Nanobody design against a Microbacterium helix-turn-helix transcriptional regulator

The target is a helix-turn-helix transcriptional regulator from Microbacterium, possibly a single domain of it: MRRAIAHIEAHAKEPLTLEDIAVASGISSRGLQHAFRRALDTTPMEYLRLVRVVGAHEALRAGVPVSVAEVARRWGFSSASRFARYHRDHYGRNPAQVARMF

The starting nanobody, numbered sequentially along its chain, is: EVQLQASGGGLVQAGGSLRLSCAASGRISENSITAWFRQAPGKEREFVTAIMWILGDTSYTDSVKGRFTISRDNAKNTVYLEMNSLKPEDTAVYYCATLRSFSLKGTVRENSYDYWGQGTQVTVSS

Predicted structure:
């Protein structure tokens, strides 16, 4: 469980599959899914998305000299609109609102 | 079941600093959020700040951004609120509360929280 969390956090900007995380953790994909459900009431891939949303949000807050779309791409989102949806679902605000604040 | 103990309140002059603590007894799940709320005399309780236990992700109400810092110490099962540049408007009873969630959305609503600590008084004199 701890190895899976650490692996997701270390590799969030890279392509990362459930199987990659399971191999890094030394357990099966099914065992990994069960461990995340029991400990955190979530899935490994949902946790990866959370790590990505949080990381991208912090980059916007810090005032990086790149667009929201570029920040989203750097954190592994396929599009700015998908990132904006997940960011809004987590923070209650659009990414542009956060970027203008800093 | 979780019991929360807020402490560290007191009287401080404007411009001063204060550190509040919210110690939890019992098991806090890593998918929990701890928040600070405050209630000034005659006003409704309002959200101040929140922190996620697992990632340390934070949210602040606009009036405290840049002045207040929330943090956690997982080993001590404790959340801290560092309050700097205090203003008379910050005078209130401060409460900590916890809920199980992975989302900071909706954390501003007091009805979302499962457990509440008793308040600690902060008074900022002019």
């Amino acid at each position: 469980m701890r190895r899976a969390i650490a692996h997701i956090e270390a590799h969030a900007k890279e392509p990362l599959t459930l199987e990659d995380i399971a191999v890094a953790s030394g357990i099966s994909s099914r065992g990994l899914q069960h461990a995340f459900r029991r400990a955190l009431d979530t899935t490994p891939m949902e946790y990866l998305r959370l790590v990505r949303v949080v990381g991208a949000h912090e980059a916007l807050r810090a005032g990086v000299p790149v667009s929201v779309a570029e920040v989203a791409r750097r954190w592994g989102f396929s599009s700015a609109s998908r990132f904006a949806r997940y960011h809004r679902d987590h923070y209650g605000r659009n990414p542009a609102q956060v970027a203008r604040m800093f | 079941e979780v019991q929360l103990q807020a402490s560290g309140g007191g009287l401080v002059q404007a411009g001063g600093s204060l550190r509040l603590s919210c110690a939890a007894s019992g098991r806090i799940s890593e998918n929990s959020i701890t928040a600070w709320f405050r209630q000034a005399p005659g006003k409704e309780r309002e959200f101040v700040t929140a922190i996620m236990w697992i990632l340390g992700d934070t949210s602040y109400t606009d009036s405290v951004k840049g002045r207040f810092t929330i943090s956690r110490d997982n080993a001590k099962n404790t959340v801290y609120l560092e309050m700097n540049s205090l203003k008379p408007e910050d005078t209130a009873v401060y409460y900590c509360a916890t809920l199980r969630s992975f989302s900071l959305k909706g954390t501003v609503r007091e009805n979302s929280y499962d457990y509440w600590g008793q308040g600690t008084q902060v008074t900022v004199s002019s």

All structures and effects on binding described here are computed, and none has been measured.

Trial 1 makes the change F102W in the binder's CDR3, which is predicted to be harmless but no improvement. The phenylalanine rests against target L40, T42 and L50, and its backbone hydrogen-bonds to target H90. Tryptophan keeps all this, reaches target Y47 and donates a hydrogen bond to the L40 backbone, while binder N31 loses its packing against L40. The larger ring fits, apparently to no net benefit, so F102 stays.

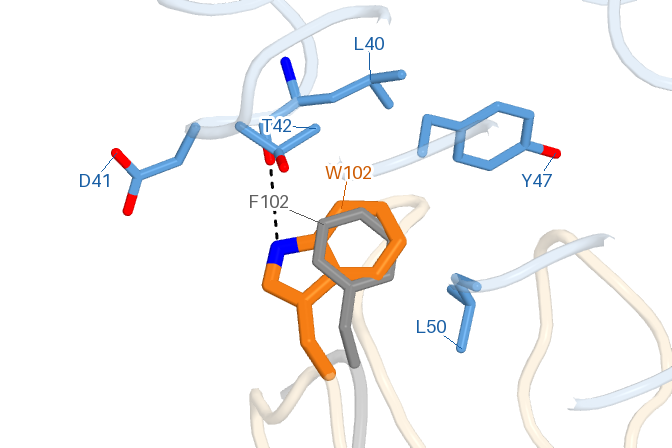
F102W beside target L40, T42, Y47 and L50, with the old side chain in gray, the new one in orange and target residues in blue. Only one of the repeated predictions is pictured each time, with dashes for its possible hydrogen bonds; some don't hold up in repeat predictions, and the text doesn't count them.

In trial 2, the CDR2 change M52R is predicted to be very harmful. Methionine lies against target L50 and H90, whereas with arginine the binder has no reliable placement. A long, charged side chain is probably hard to accommodate on this largely nonpolar surface. The change is dropped.

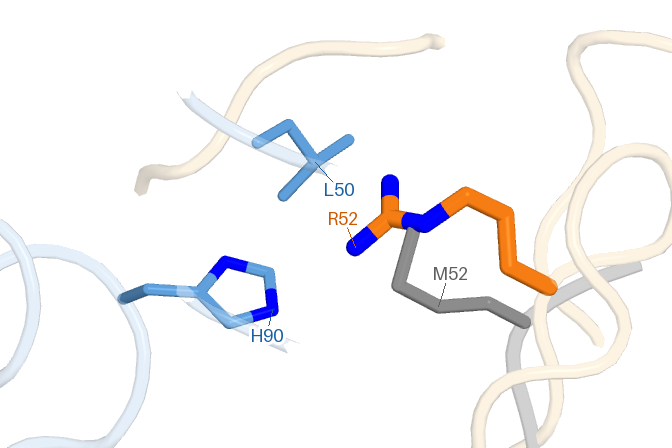
M52R with target L50 and H90.

Trial 3 combines E30D, N31F, L55F and L104V, and the set is predicted to be very harmful. In CDR1, E30 only grazes the target, but N31 hydrogen-bonds to the backbone of target L40, which a phenylalanine side chain cannot do. Binder L55 sits among target E9, L50, V51 and V54, and binder L104 leans on target Y91. The variant's binding geometry is uncertain, and no single change can be blamed. None is kept.

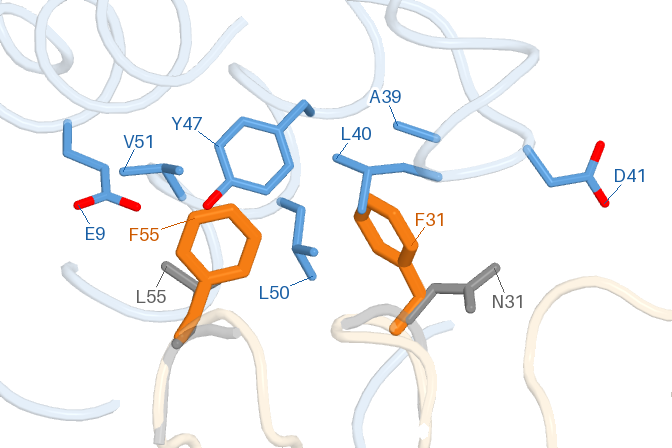
L55F and N31F near target E9, L40, Y47, L50 and V51, with the two designs overlaid.

Trial 4 tries T107A in CDR3, and it is predicted to be helpful. Neither threonine nor alanine touches the target consistently, so contacts do not explain the gain. An effect on the loop's shape is one possibility. This variant becomes the best design so far.

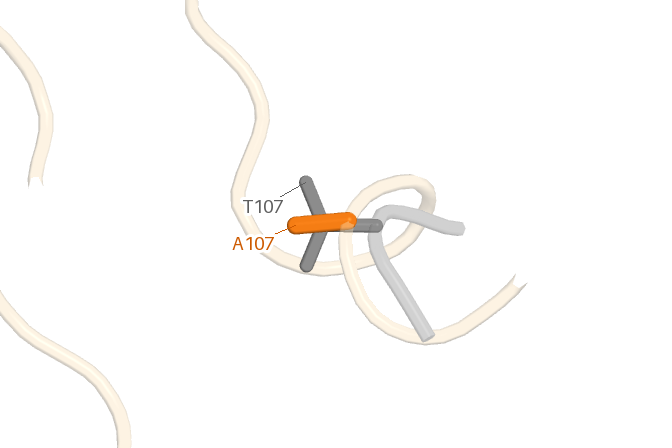
T107A, with no target residue near enough to be drawn.

Together, L55P, R100G, S103P and L104Y in trial 5 are predicted to be severely harmful, and they are discarded. Beforehand, binder L55 contacts target L50 and V51, S103 hydrogen-bonds to the backbone of target D89, and L104 pairs its backbone with that of target H90. Binder R100 has no steady partner. The variant cannot be placed with confidence. Proline restricts a backbone and glycine loosens it, so the binding loops may be distorted.

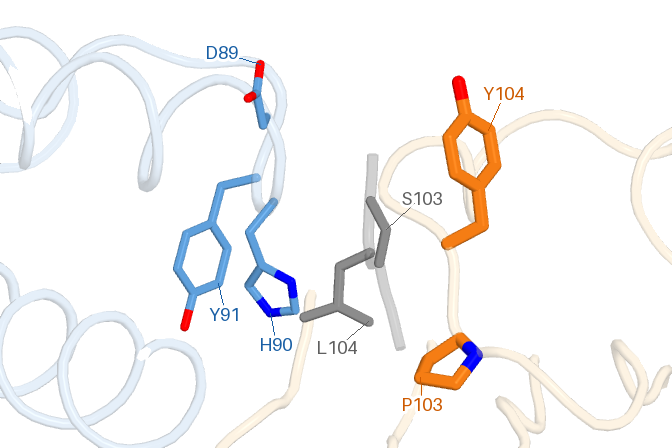
L104Y and S103P near target D89, H90 and Y91, with the two designs overlaid.

Trial 6 makes F102L, a change predicted to be helpful. Leucine gives up the ring's contact with target L40 but holds on to T42, L50 and the backbone hydrogen bond to H90. Nearby, binder L104 gains packing against target H90, and binder K105 against target D89. Since tryptophan reached more of the target without benefit, a smaller nonpolar side chain may simply let CDR3 seat better. L102 joins A107 in the best design so far.

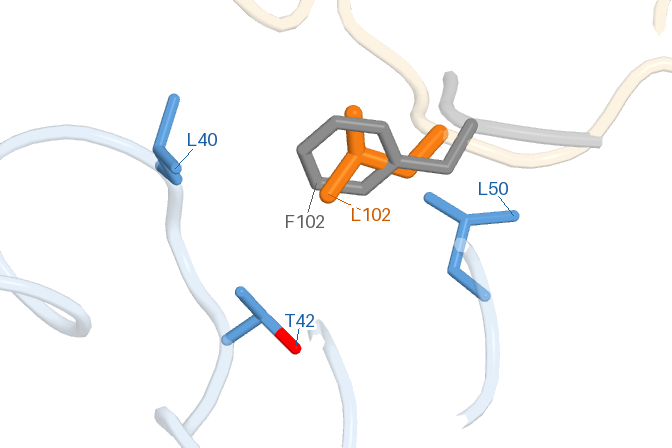
F102L with target L40, T42 and L50.

The CDR2 change I54P, in trial 7, is predicted to be very harmful. Isoleucine spans target L40 and Y47, while proline reaches only Y47. Binder L55 picks up target Y47 and V54, but that does not compensate. The lost cover over L40, the constrained backbone or both could be responsible. I54 stays.

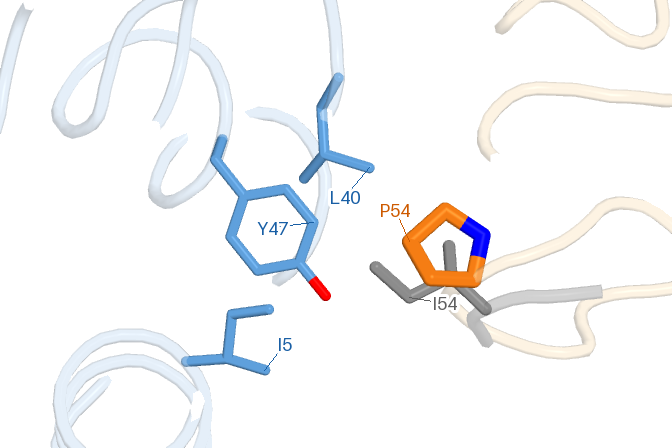
I54P with target I5, L40 and Y47.

For trial 8, K105R in CDR3 is predicted to be harmless, leaving the design about level. Arginine preserves lysine's contacts with target D89 and G92 and its backbone hydrogen bond with H90, and adds a salt bridge to D89. Surface salt bridges often yield little because water competes for both charges, which may apply here. The change is not adopted.

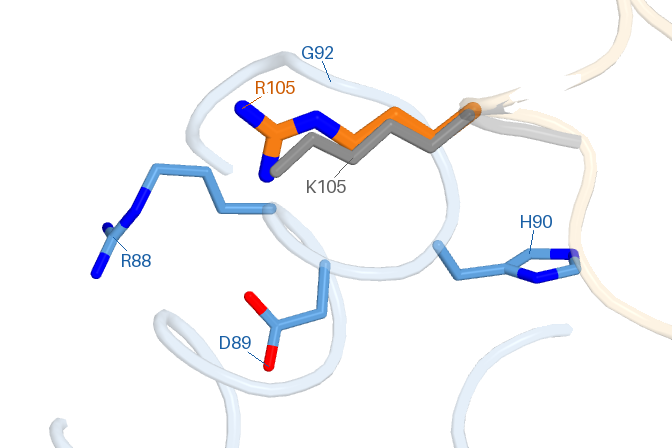
K105R with target R88, D89, H90 and G92.

Trial 9 groups L99Y, K105R and G106E in CDR3, and the combination is predicted to be helpful. R105 again forms a salt bridge with target D89, though it no longer touches G92. Binder positions 99 and 106 have no steady target contact before or after. Binder L55 gains target Y47, while the framework's D62 loses its salt bridge to target R93 and K65 moves away from that like charge. Because K105R alone made no difference, the gain probably needs at least one of the other changes, perhaps acting through loop shape. All three enter the best design so far.

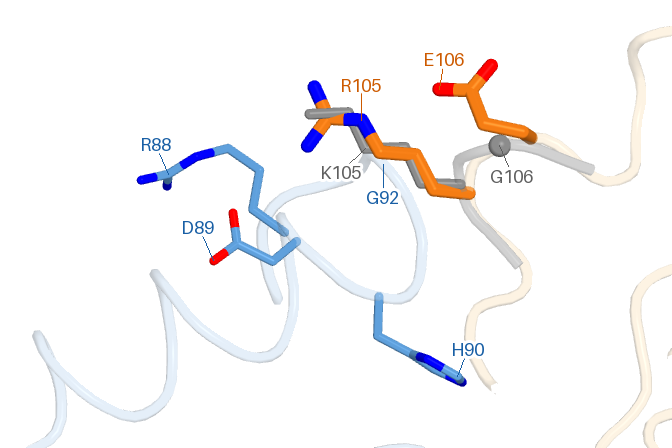
K105R and G106E with target R88, D89, H90 and G92.

In trial 10, E30Y, D57V and L104A are jointly predicted to be very harmful. The binder adopts a different pose, in which Y30 lies on target L40, Y47 and L50 instead of pairing with target R2 as glutamate did. V57 trades aspartate's hydrogen bonds to target H90 and Y91 for contact with E58. A104 leaves H90 and Y91 and merely brushes target E58 and R61. Weakening the hold around Y91 while offering a new aromatic group elsewhere may favor the rearrangement. The set is rejected.

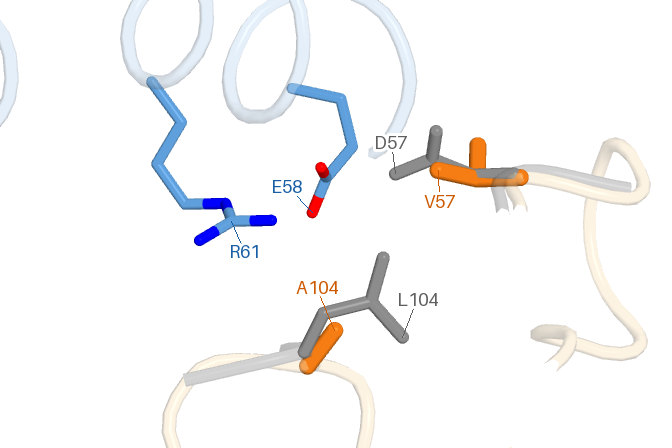
D57V and L104A near target E58 and R61, with the two designs overlaid.

Trial 11 brings in S29P, D57Y, L104D and R105K, with an effect predicted to be strongly harmful. No dependable complex emerges. Binder S29 had no steady contact, and lysine has already served at 105. Likelier causes are the bulky tyrosine in D57's place between target V54, H90 and Y91, and a charge where L104 met the Y91 ring, though neither is tested alone. Nothing is carried forward.

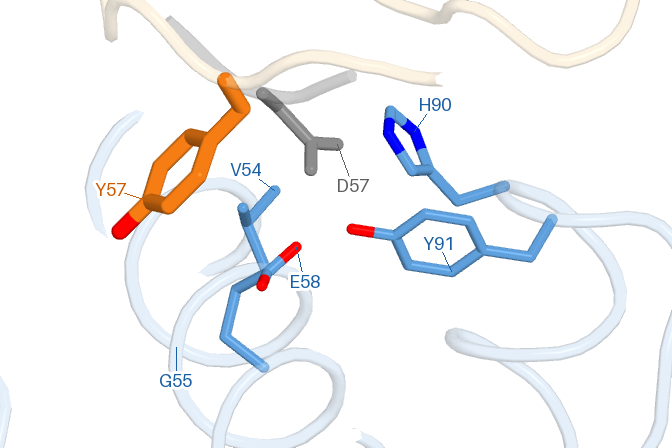
D57Y with target V54, E58, H90 and Y91.

The changes in trial 12 are S29L, M52V, S103E and R105L, and they are predicted to be very harmful as a group. The pose shifts, and none of the new side chains holds a steady contact. Gone are binder M52's packing against target L50 and H90, S103's hydrogen bonds to the D89 and H90 backbone, and R105's salt bridge to D89. Binder N31 and L102 also lose hydrogen bonds, and L55 leaves target E9. Adding a negative charge and removing a positive one beside acidic D89 may contribute. These changes are set aside.

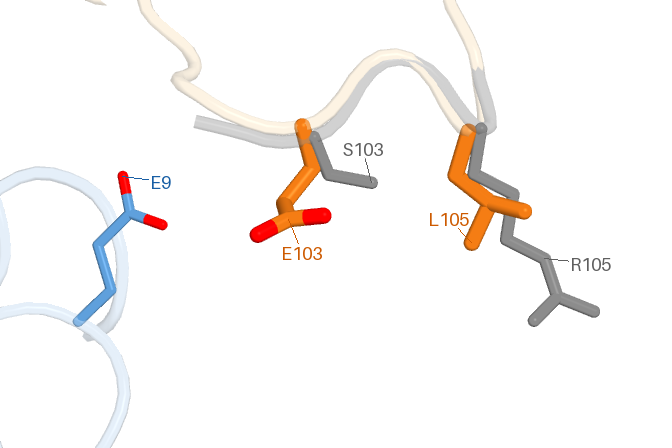
R105L and S103E with target E9, with the two designs overlaid.

Trial 13 tests D57S in CDR2, which is predicted to be harmless. Serine retains the hydrogen bonds to target H90 and Y91 and the contact with V54. It removes a like charge beside target E58 but stops packing against Y91, and these effects may cancel. Binder D62 and K65 return to target R93. With no clear gain, D57 stays.

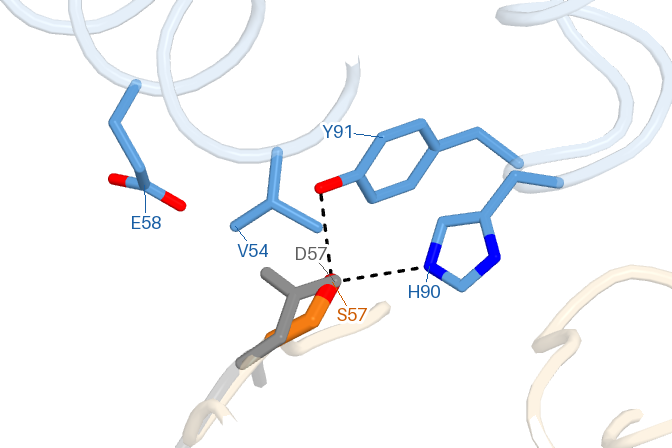
D57S with target V54, E58, H90 and Y91.

Trial 14 combines E30D, T34V, M52L and D57A, and the result is predicted to be harmless, with no advantage. Binder D30 loses the salt bridge to target R2, position 34 stays clear of the target, and L52 only skims target L50. A57 still touches target V54 but makes no hydrogen bonds to H90 or Y91, while binder D62 and K65 again approach target R93. The lost polar contacts seem dispensable, at least in this combination. The best design so far is unchanged.

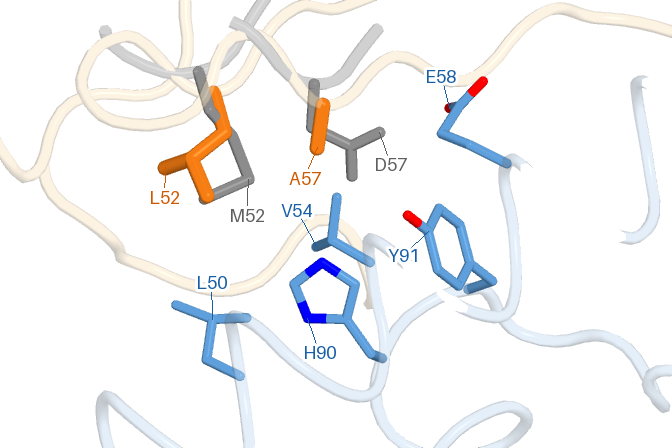
D57A and M52L with target L50, V54, E58, H90 and Y91.

On its own in trial 15, M52L is predicted to be harmless and is not taken up. Leucine makes only slight contact with target L50, where methionine met both L50 and H90, and binder L55 swaps target Y47 for V54. Methionine's packing therefore looks unnecessary, suggesting that arginine's penalty came from its own charge or bulk.

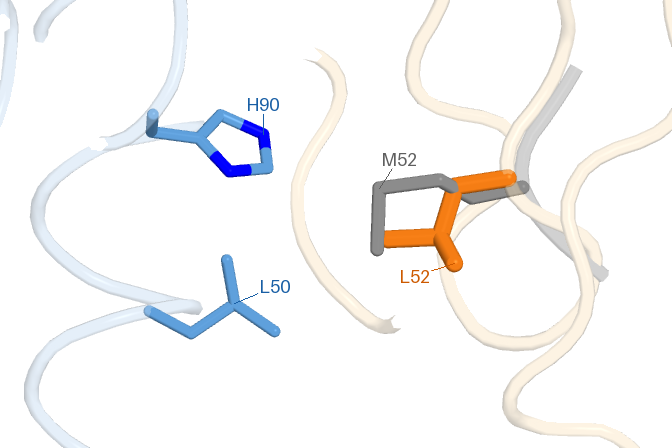
M52L with target L50 and H90.

E30D, T34V and M52L, in trial 16, are predicted to be harmless, with no gain to carry forward. Binder D30 again lets go of target R2, V34 makes no steady contact, and L52 lightly touches target L50 and H90. Binder L55 leaves target Y47, L102 and S103 lose hydrogen bonds to target H90, and D62 and K65 return to target R93. This is trial 14 without D57A, so the similar outcome suggests that alanine can stand in for aspartate there.

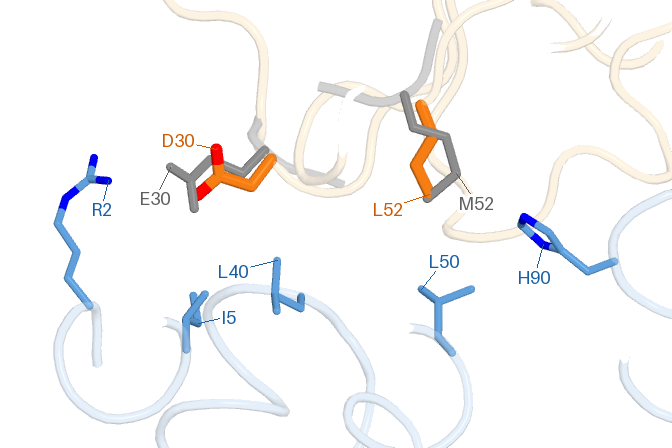
M52L and E30D with target R2, I5, L40, L50 and H90.

Trial 17 makes E30N, L55V, L102A and R105G, which are predicted to be very harmful and are dropped. The model cannot settle on how this variant binds. The changes remove the charges that paired with target R2 and D89, and shorten the leucines lying against target Y47, L50, V51 and T42. Earlier designs managed without either salt bridge, so lost nonpolar bulk or a more flexible CDR3 is the likelier explanation.

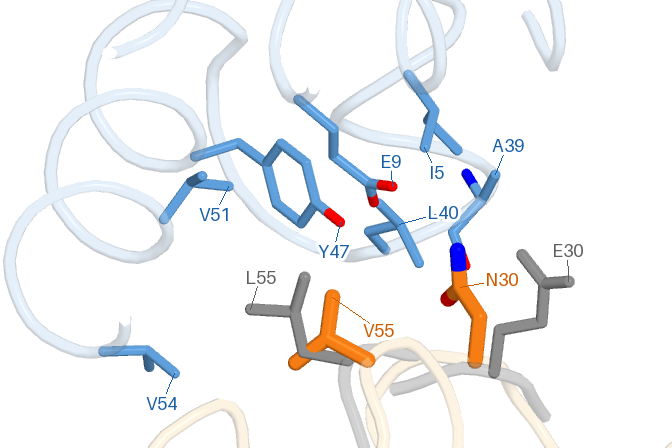
L55V and E30N near target E9, L40, Y47, V51 and V54, with the two designs overlaid.

In trial 18, the set E30L, L102I and L104Q is predicted to be severely harmful, and the binder's position becomes uncertain. Binder L30 cannot pair with target R2, I102 branches close to the backbone where leucine fitted against target T42 and L50, and Q104 offers a polar amide to target Y91. Their separate effects are unknown, and none is retained.

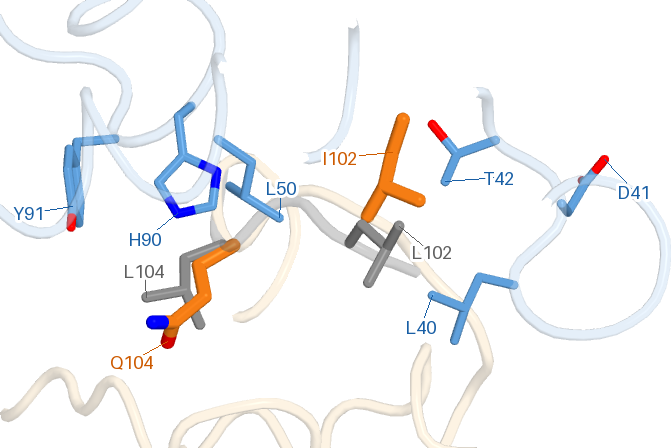
L102I and L104Q near target L40, T42, L50, H90 and Y91, with the two designs overlaid.

Trial 19 combines M52L, G56A, L104F and D114S, and these are predicted to be helpful. F104 lies against both target H90 and Y91, in place of leucine's Y91 contact and backbone hydrogen bond with H90. Binder L52 grazes target L50, and positions 56 and 114 make no steady contact. Binder L102 and S103 lose hydrogen bonds to target H90, L55 leaves target Y47, and D62 and K65 return to target R93. Aromatic packing plausibly contributes, as M52L alone made no difference, but G56A and D114S could also matter. All four are kept.

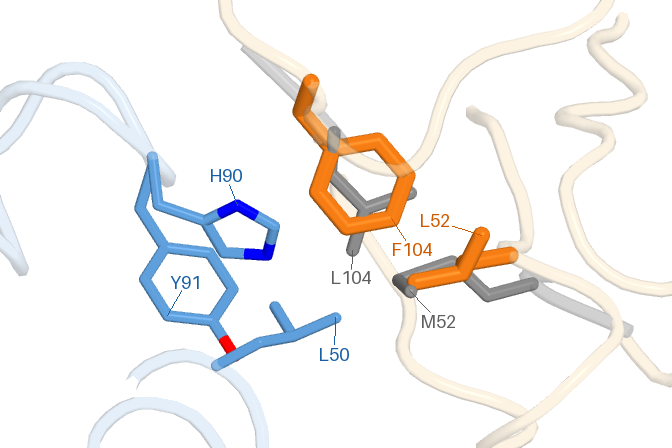
L104F and M52L with target L50, H90 and Y91.

The trial 19 variant is the best overall, with a confidently modelled interface, and is predicted to be far better than the start. It carries M52L, G56A, L99Y, F102L, L104F, K105R, G106E, T107A and D114S: EVQLQASGGGLVQAGGSLRLSCAASGRISENSITAWFRQAPGKEREFVTAILWILADTSYTDSVKGRFTISRDNAKNTVYLEMNSLKPEDTAVYYCATYRSLSFREAVRENSYSYWGQGTQVTVSS

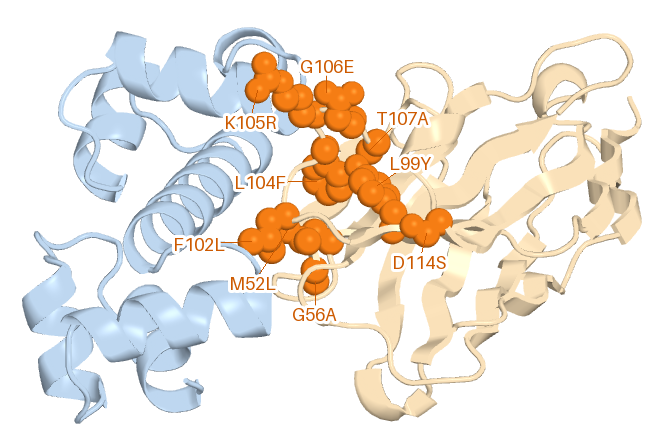
The final complex, with the target in pale blue, the binder in pale orange and side chains that differ from the start as orange spheres.

The predictions favor a binder that covers the target's helical, mostly nonpolar surface with well-fitted hydrophobic side chains. Binder I54 covers target L40 and Y47, and binder L55 covers L50, V51 and V54. Binder 102, against target T42 and L50, does better as leucine than as a large aromatic. Binder 104, against target H90 and Y91, suits leucine or phenylalanine, although phenylalanine is only tested alongside other changes.

Among the polar contacts, binder N31 keeps its hydrogen bond to the target L40 backbone in the final design. Binder 57, beside target H90 and Y91, tolerates the small residues aspartate, serine and alanine. Position 52 accepts methionine or leucine, and 105 lysine or arginine. Salt bridges to target R2, D89 and R93 appear optional, while CDR3 positions that make no contact, such as 107, can still improve the prediction.

The clearest things to avoid are arginine at binder 52 and proline at binder 54, each predicted to be very harmful alone. The predictions also disfavor replacing L55, putting valine or tyrosine at 57, and putting small or polar residues at 104, but that evidence comes only from combined changes.